Client: The site I'm interested in features an aspartate on a loop, right after a proline. The target is the enamine deaminase RidA from Steroidobacteraceae, and the binder is a 75-residue minibinder.

Target sequence: MPRTILSIALLTMTSAALAADSTWPKRIPAPHGEVILPTERDEKSYEQYRYATIRRVDDTLYLSGLIIGRAPDEGTDVAAFKVQARRGLERLRSRLEAAGAGFKDVVMINSFHVWQGPNFSGTRDEQFNAFEEVIGEFMKPPYPAWTAVGTTGLLSDGGIVEVQLIARVPGK

Starting binder: NIPSDEELAGMDVDELQDRMKELLEEARDKGDEELFAEVVIKFKKAFKDADDDDDEAIERFAKLRNDFLDDFFPQ

Folding the sequences together gives this model.
């Protein structure tokens, strides 16, 4: 008898084998491109509210709007708004980076401004000038196209300016 | 349950950070914007009063607040 020992490979399934995927950004195939979800929060928003933080179509990146908002402990003057705007643009930078892009790849800005609400105490021109100044901290020539408009409100109680970007995939 | 001002005054910065985080997680899980606002305002004062290093304490407060700010702006 050449061998009488039965070797049983016991495959134990542990809880680690069923752990949810926690690697971000997540990418979901889509026609001519993909959905890019930079964080777990973006995945939850995608599933709950049916919008993608980033939708890539061929070489074009479409970013959902990001709301620049006032935290409960923050003021409403121009100095406070600049802090809030920088915080928002740093987040837009993180979203661009999750898609392998940066502000140099942005070709279009759409911005939606509320200056007559409870979260900002300056004038229209003061808010836009402050916002443009902060934009200049993040962007260098060549500059993107830009549409800026006023609105009566955003879909967040603390919202002041909503910013939507369109960018190109770098290096094609 | 938010601690009283007297209870907060008895906490060091590490205790303030831990307690604030617990309350912010509760506000997030419940979608409770009023709790979020009350916690942020009350703890800001406590962090400022906890004078280990004025810049360091306020920076720790702001970072913790900002980590939860997006949970209340779903865009």
């Amino acid at each position: 008898m050449p061998r009488t020992i039965l070797s049983i490979a016991l495959l134990t399934m542990t809880s680690a084998a069923l752990a949810a995927d926690s690697t971000w950004p997540k990418r979901i195939p889509a026609p001519h491109g993909e959905v890019i979800l930079p964080t777990e929060r973006d995945e939850k928003s995608y599933e709950q509210y049916r919008y993608a933080t980033i939708r890539r179509v061929d070489d074009t990146l479409y970013l959902s709007g990001l709301i620049i908002g006032r935290a409960p402990d923050e003021g409403t003057d121009v100095a406070a708004f600049k802090v809030q705007a920088r915080r928002g643009l740093e987040r837009l930078r993180s979203r661009l980076e999750a898609a392998g892009a940066g502000f140099k790849d942005v070709v279009m800005i759409n911005s939606f401004h509320v200056w007559q609400g409870p979260n900002f105490s300056g004038t229209r021109d003061e808010q836009f000038n402050a916002f443009e100044e902060v934009i200049g901290e993040f962007m260098k020539p060549p500059y993107p196209a830009w549409t800026a408009v006023g609105t009566t409100g955003l879909l967040s109680d603390g919202g002041i300016v909503e910013v939507q970007l369109i960018a190109r995939v770098p290096g094609k | 349950n938010i601690p009283s001002d007297e209870e907060l005054a008895g906490m060091d910065v590490d205790e303030l950070q831990d307690r604030m985080k617990e309350l912010l997680e509760e506000a997030r899980d419940k979608g409770d914007e009023e709790l979020f606002a009350e916690v942020v305002i009350k703890f800001k004062k406590a962090f400022k009063d906890a004078d280990d290093d004025d810049d360091e304490a306020i920076e720790r407060f702001a970072k913790l607040r900002n980590d939860f700010l997006d949970d209340f702006f779903p865009q």

How do they meet?

Consultant: All the structures and binding effects here are computed, so none should be taken as a measurement. That aspartate is the target's Asp73, which forms salt bridges with the binder's Lys44 and Arg65. Binder helix 3 covers target Pro72, while acidic residues on helix 4 face target Arg41 and Arg91.

Client: The first round mutates the binder's isoleucine 41 to tyrosine and proline 74 to tryptophan. What happens?

Consultant: The design is predicted to bind worse. On helix 3, Tyr41 adds a hydrogen bond to the target's Pro72 backbone, but Trp74, in the tail, only grazes the surface. Binder Val40 loses target Pro72, and binder Asp70 loses its salt bridge to target Arg41, which may outweigh the gain.

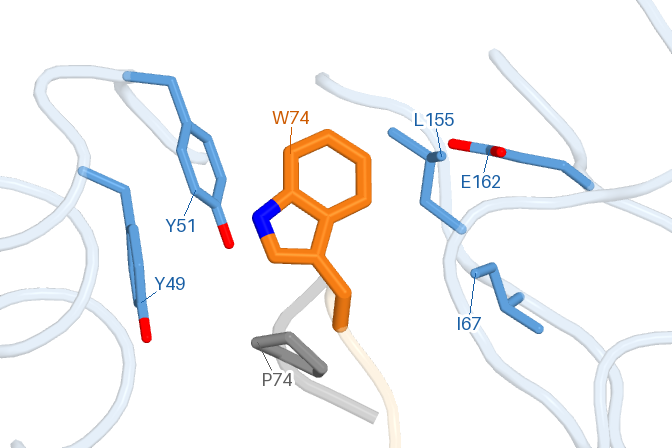
Proline 74 to tryptophan, with the old side chain gray, the new one orange, and target residues including Tyr49, Tyr51 and Ile67 blue. Throughout, dashed lines are the polar contacts of just the one model drawn; only those that persist from model to model count as bonds in the text.

Client: What about phenylalanine 73 to leucine with proline 74 to isoleucine?

Consultant: The modelled interaction gets stronger, making this the best design so far. Leu73 keeps the contact with target Gly158 and adds Gly69. Ile74 rests against target Arg41, whereas proline only brushed Tyr51. The aliphatic tail seems to fit more closely, though neither mutation can be credited alone.

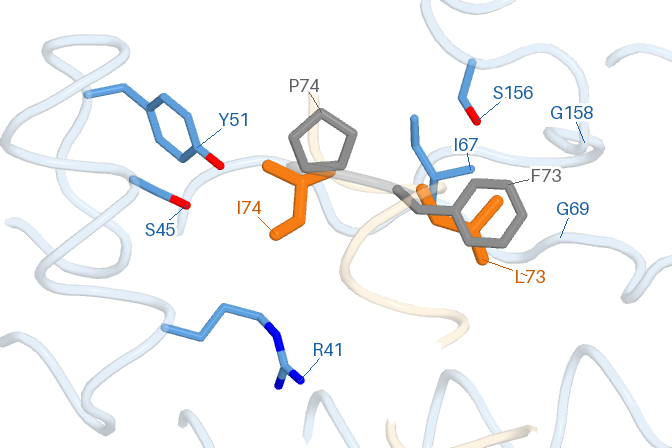
Phenylalanine 73 to leucine and proline 74 to isoleucine, with target Arg41, Gly69 and Gly158.

Client: Keeping those, how do arginine 65 to tyrosine and glutamine 75 to lysine fare?

Consultant: They are expected to hurt badly, and no reliable binding arrangement emerges. Arg65, on helix 4, had salt bridges with target Asp73 and Glu74, and Gln75 had a hydrogen bond to target Glu162. Removing a positive charge from the acidic loop's reach is a plausible cause.

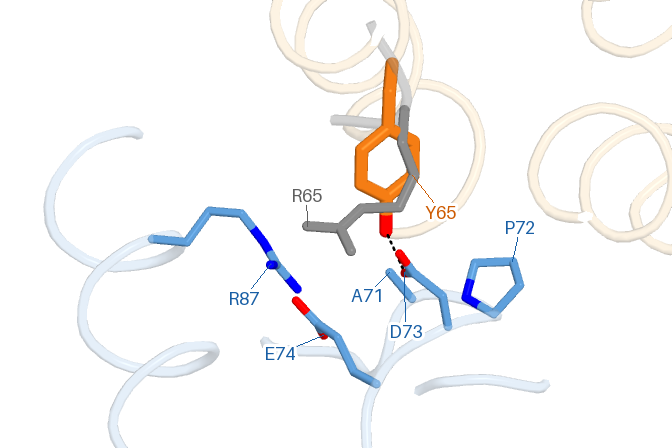
Arginine 65 to tyrosine, with target Asp73, Glu74 and Arg87.

Client: And phenylalanine 36 to lysine with lysine 44 to tyrosine, both on helix 3?

Consultant: That is expected to be a much weaker binder. Lys36 gives up phenylalanine's contact with target Pro72. Tyr44 still touches target Asp73, but without lysine's salt bridge or hydrogen bond. The binder shifts, and its new contacts around target Ile67 apparently don't compensate.

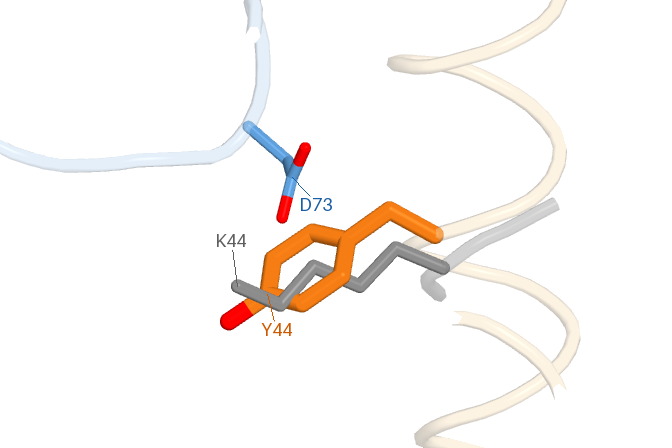
Lysine 44 to tyrosine, with target Asp73.

Client: What comes of phenylalanine 61 to isoleucine and isoleucine 74 to arginine?

Consultant: The pair underperforms in silico. On helix 4, Ile61 scarcely reaches target Asp73, where the ring had rested. Arg74 loses the contact with target Arg41 and only skims Tyr51, perhaps because the arginines repel each other.

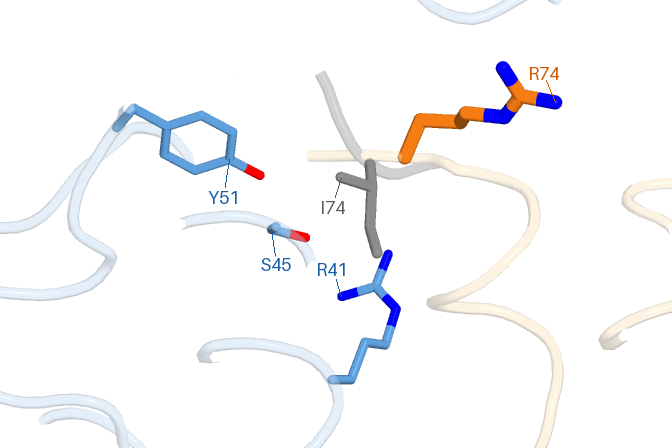
Isoleucine 74 to arginine, with target Arg41, Ser45 and Tyr51.

Client: Suppose isoleucine 41 to tyrosine comes with phenylalanine 61 to histidine?

Consultant: The modelled interaction gets far weaker, and the binder can't be placed with confidence. Ile41 lay against target Pro72 and Phe61 against target Asp73. More polar rings may disturb that fit, but there are no new contacts to judge from.

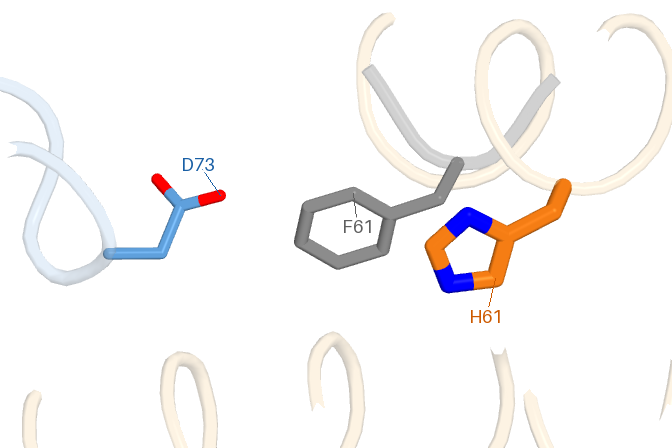
Phenylalanine 61 to histidine, with target Asp73.

Client: How about lysine 44 to histidine and leucine 69 to tyrosine?

Consultant: This version is predicted to bind much worse. On helix 4, Tyr69 keeps leucine's contacts with target Ala71 and Arg87 and adds a hydrogen bond to the target's Gly69 backbone. But His44, shorter than lysine and mostly neutral, loses the salt bridge and hydrogen bond to target Asp73, which may matter more.

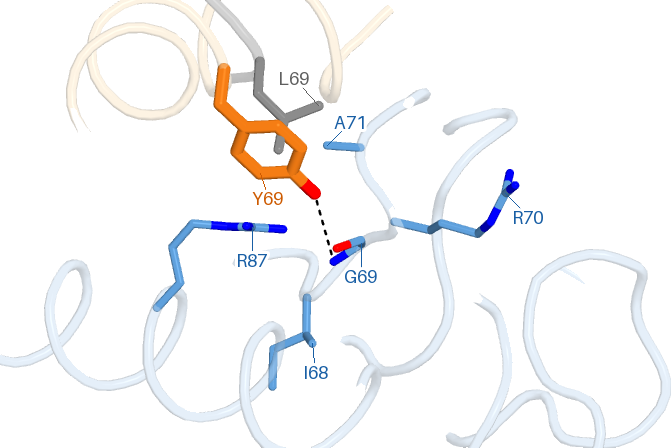
Leucine 69 to tyrosine, with target Gly69, Ala71 and Arg87.

Client: This round has phenylalanine 61 to arginine and leucine 73 to tyrosine. The result?

Consultant: It underperforms heavily in silico. Tyr73 keeps leucine's contacts and gains a hydrogen bond to the target's Arg70 backbone. However, Arg61 makes no lasting contact, and binder Lys44 loses its salt bridge to target Asp73. Phe61, lying against that aspartate, may help hold the pairing in place.

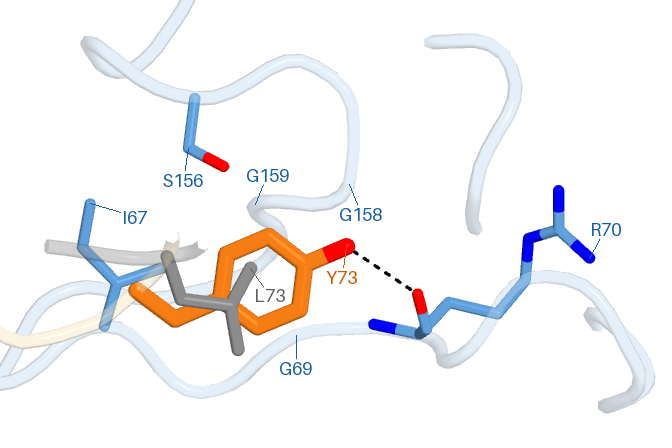
Leucine 73 to tyrosine, with target Gly69, Arg70, Ser156 and Gly158.

Client: And lysine 44 to arginine with arginine 65 to tyrosine?

Consultant: A far weaker binder is expected, with no dependable pose. Both original residues paired with target Asp73. Keeping a positive charge at position 44 doesn't rescue the design, though the mutations' effects can't be separated.

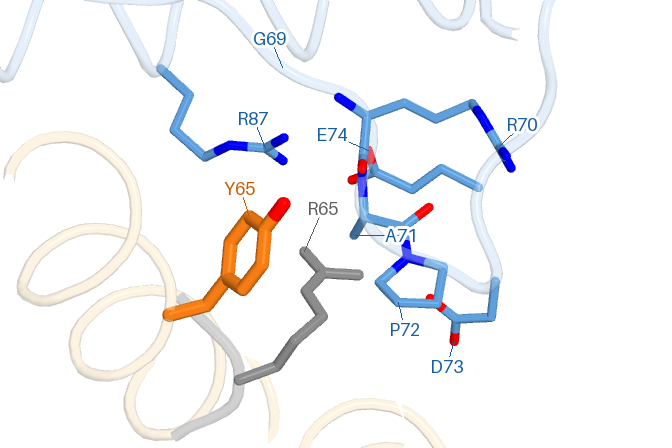
Arginine 65 to tyrosine, with target Ala71, Asp73 and Glu74.

Client: What do aspartate 54 to lysine and aspartate 70 to glutamate do?

Consultant: They are expected to help, and both join the best design so far. The contacts of these helix 4 residues don't explain why. Position 54 has no stable target contact before or after, and Glu70, like aspartate, touches target Arg41 and forms a salt bridge with Arg91. Glutamate's longer reach, its greater helix propensity or the change in net charge might contribute.

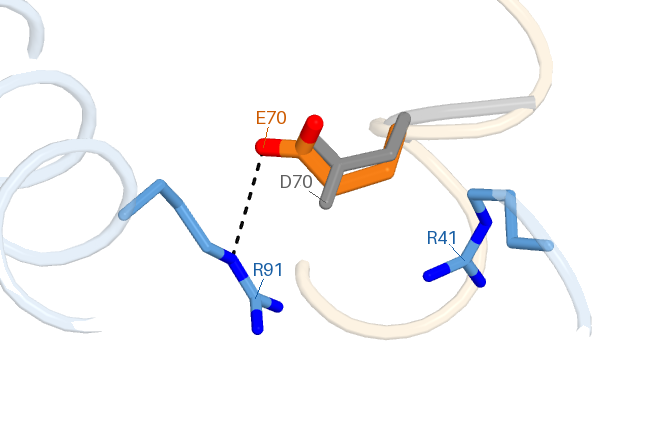
Aspartate 70 to glutamate, with target Arg41 and Arg91.

Client: From that design, what about asparagine 66 to aspartate and glutamine 75 to isoleucine?

Consultant: Predicted binding is about the same, so neither is kept. On helix 4, Asp66 swaps a hydrogen bond with target Arg87 for a salt bridge, and its backbone bonds to target Arg91. Ile75 trades a backbone hydrogen bond with target Tyr51 for nonpolar contact with Tyr49 and Leu155. The exchanges may roughly cancel.

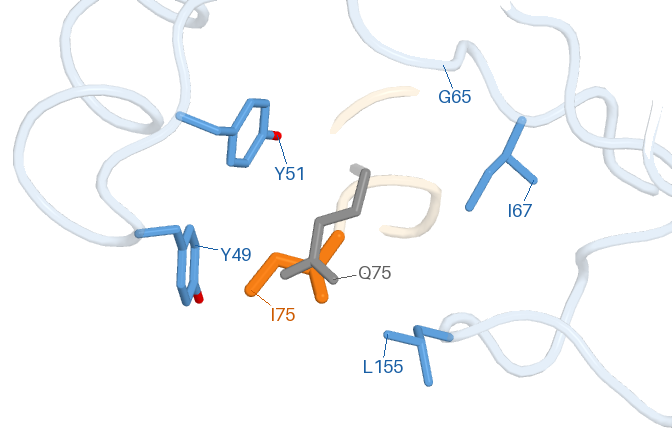
Glutamine 75 to isoleucine, with target Tyr49, Tyr51 and Leu155.

Client: And aspartate 67 to glutamine with leucine 69 to tyrosine?

Consultant: The modelled interaction becomes much weaker. Where leucine touched target Ala71, Tyr69 reaches further and hydrogen-bonds to the target's Arg70 backbone. Nearby, Gln67 loses the backbone hydrogen bond to target Arg41, while binder Val40 and Phe72 lose target Pro72 and Ser156, respectively. The larger ring may be displacing the helices.

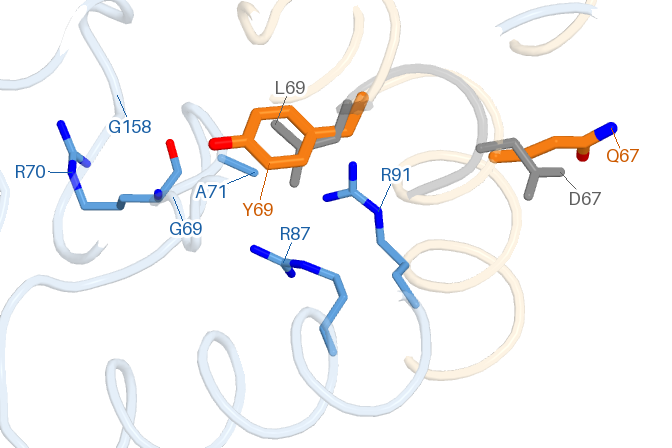
Leucine 69 to tyrosine and aspartate 67 to glutamine, with target Arg70, Ala71 and Arg87.

Client: How does isoleucine 41 to threonine with glutamate 70 to methionine do?

Consultant: It is predicted to bind far worse. The smaller Thr41 hardly meets target Pro72, and Met70 touches target Arg41 and Arg91 but has no charge for a salt bridge. Binder Arg65 also loses its close fit against target Asp73. Either mutation could be responsible.

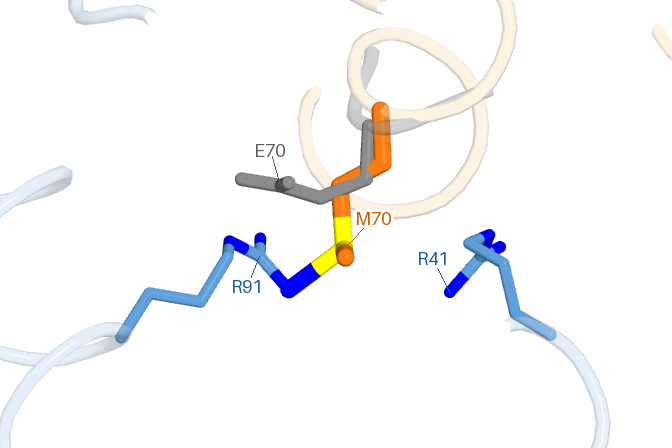
Glutamate 70 to methionine, with target Arg41 and Arg91.

Client: What of valine 40 to tryptophan and glutamine 75 to methionine?

Consultant: Together they are expected to hurt. On helix 3, Trp40 adds target Ala71 to valine's Pro72 and Asp73 contacts. Binder Phe72 then takes Phe36's place against that proline and loses its bond to target Ser156, suggesting crowding. Met75 also gives up the backbone hydrogen bond to target Tyr51.

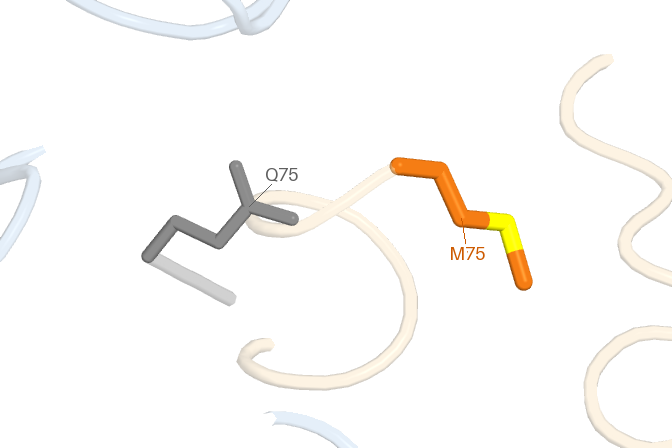
Glutamine 75 to methionine, with the old binder laid onto the new pose and no target residue near enough to draw.

Client: And valine 40 to tyrosine with glutamine 75 to threonine?

Consultant: That design falls far behind in silico, with no trustworthy placement. A large ring may again be too much where valine met target Pro72 and Asp73, but the change near target Tyr51 can't be ruled out.

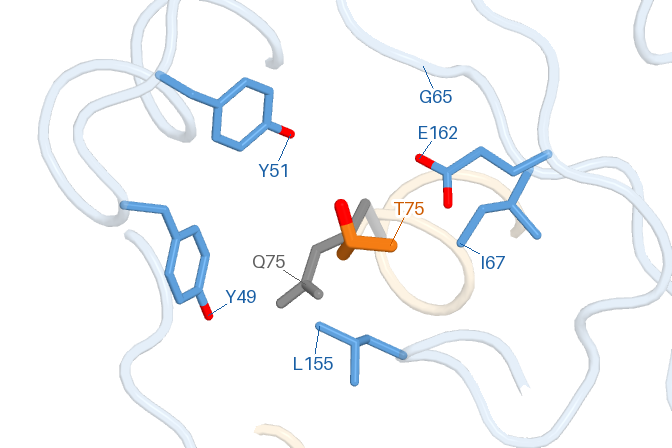
Glutamine 75 to threonine, with target Tyr49, Tyr51 and Glu162.

Client: What happens with phenylalanine 36 to valine and glutamine 75 to tyrosine?

Consultant: It is expected to be a much weaker binder. Val36 no longer reaches target Pro72, and Tyr75 exchanges the bond to target Tyr51 for contact with Tyr49 and Leu155. Isoleucine made that same exchange in a round with little predicted change, so losing Phe36 is the likelier cause.

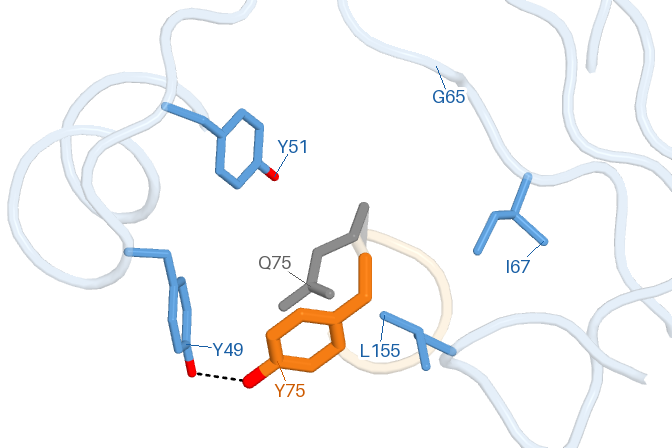
Glutamine 75 to tyrosine, with target Tyr49, Tyr51 and Leu155.

Client: Which design comes out best?

Consultant: The one carrying aspartate 54 to lysine, aspartate 70 to glutamate, phenylalanine 73 to leucine and proline 74 to isoleucine. It is predicted to bind better than the start, with a confidently modelled interface.

Its sequence: NIPSDEELAGMDVDELQDRMKELLEEARDKGDEELFAEVVIKFKKAFKDADDDKDEAIERFAKLRNDFLEDFLIQ

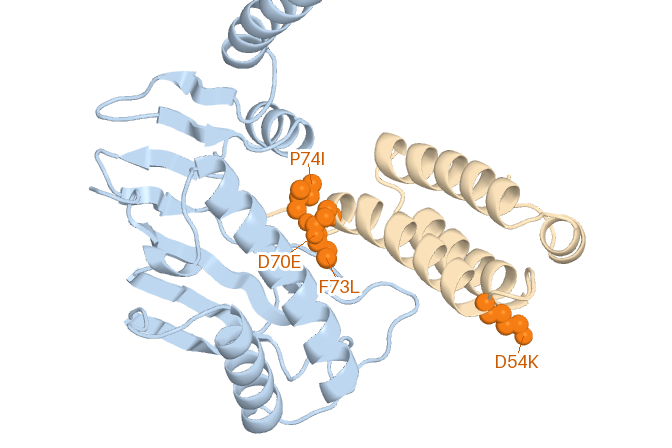
The whole final complex, with the target pale blue, the binder pale orange and the side chains that differ from the start as orange spheres.

Client: So what does this target want from a binder?

Consultant: The mutations came in pairs, so single-position lessons are inferences. The predictions favor a hydrophobic cover for target Pro72, made of binder Phe36, Ala37, Val40 and Ile41. They favor long, positive side chains at binder positions 44 and 65 for target Asp73, with Phe61 alongside. Binder position 70 is best acidic, facing target Arg91, and aliphatic residues suit tail positions 73 and 74.

They disfavor large rings at binder positions 40, 41 and 69, shrinking the side chains around the proline, and giving up those salt bridges. Wherever a new tyrosine gains a hydrogen bond to the target's backbone, other contacts are lost and the design is predicted to bind worse.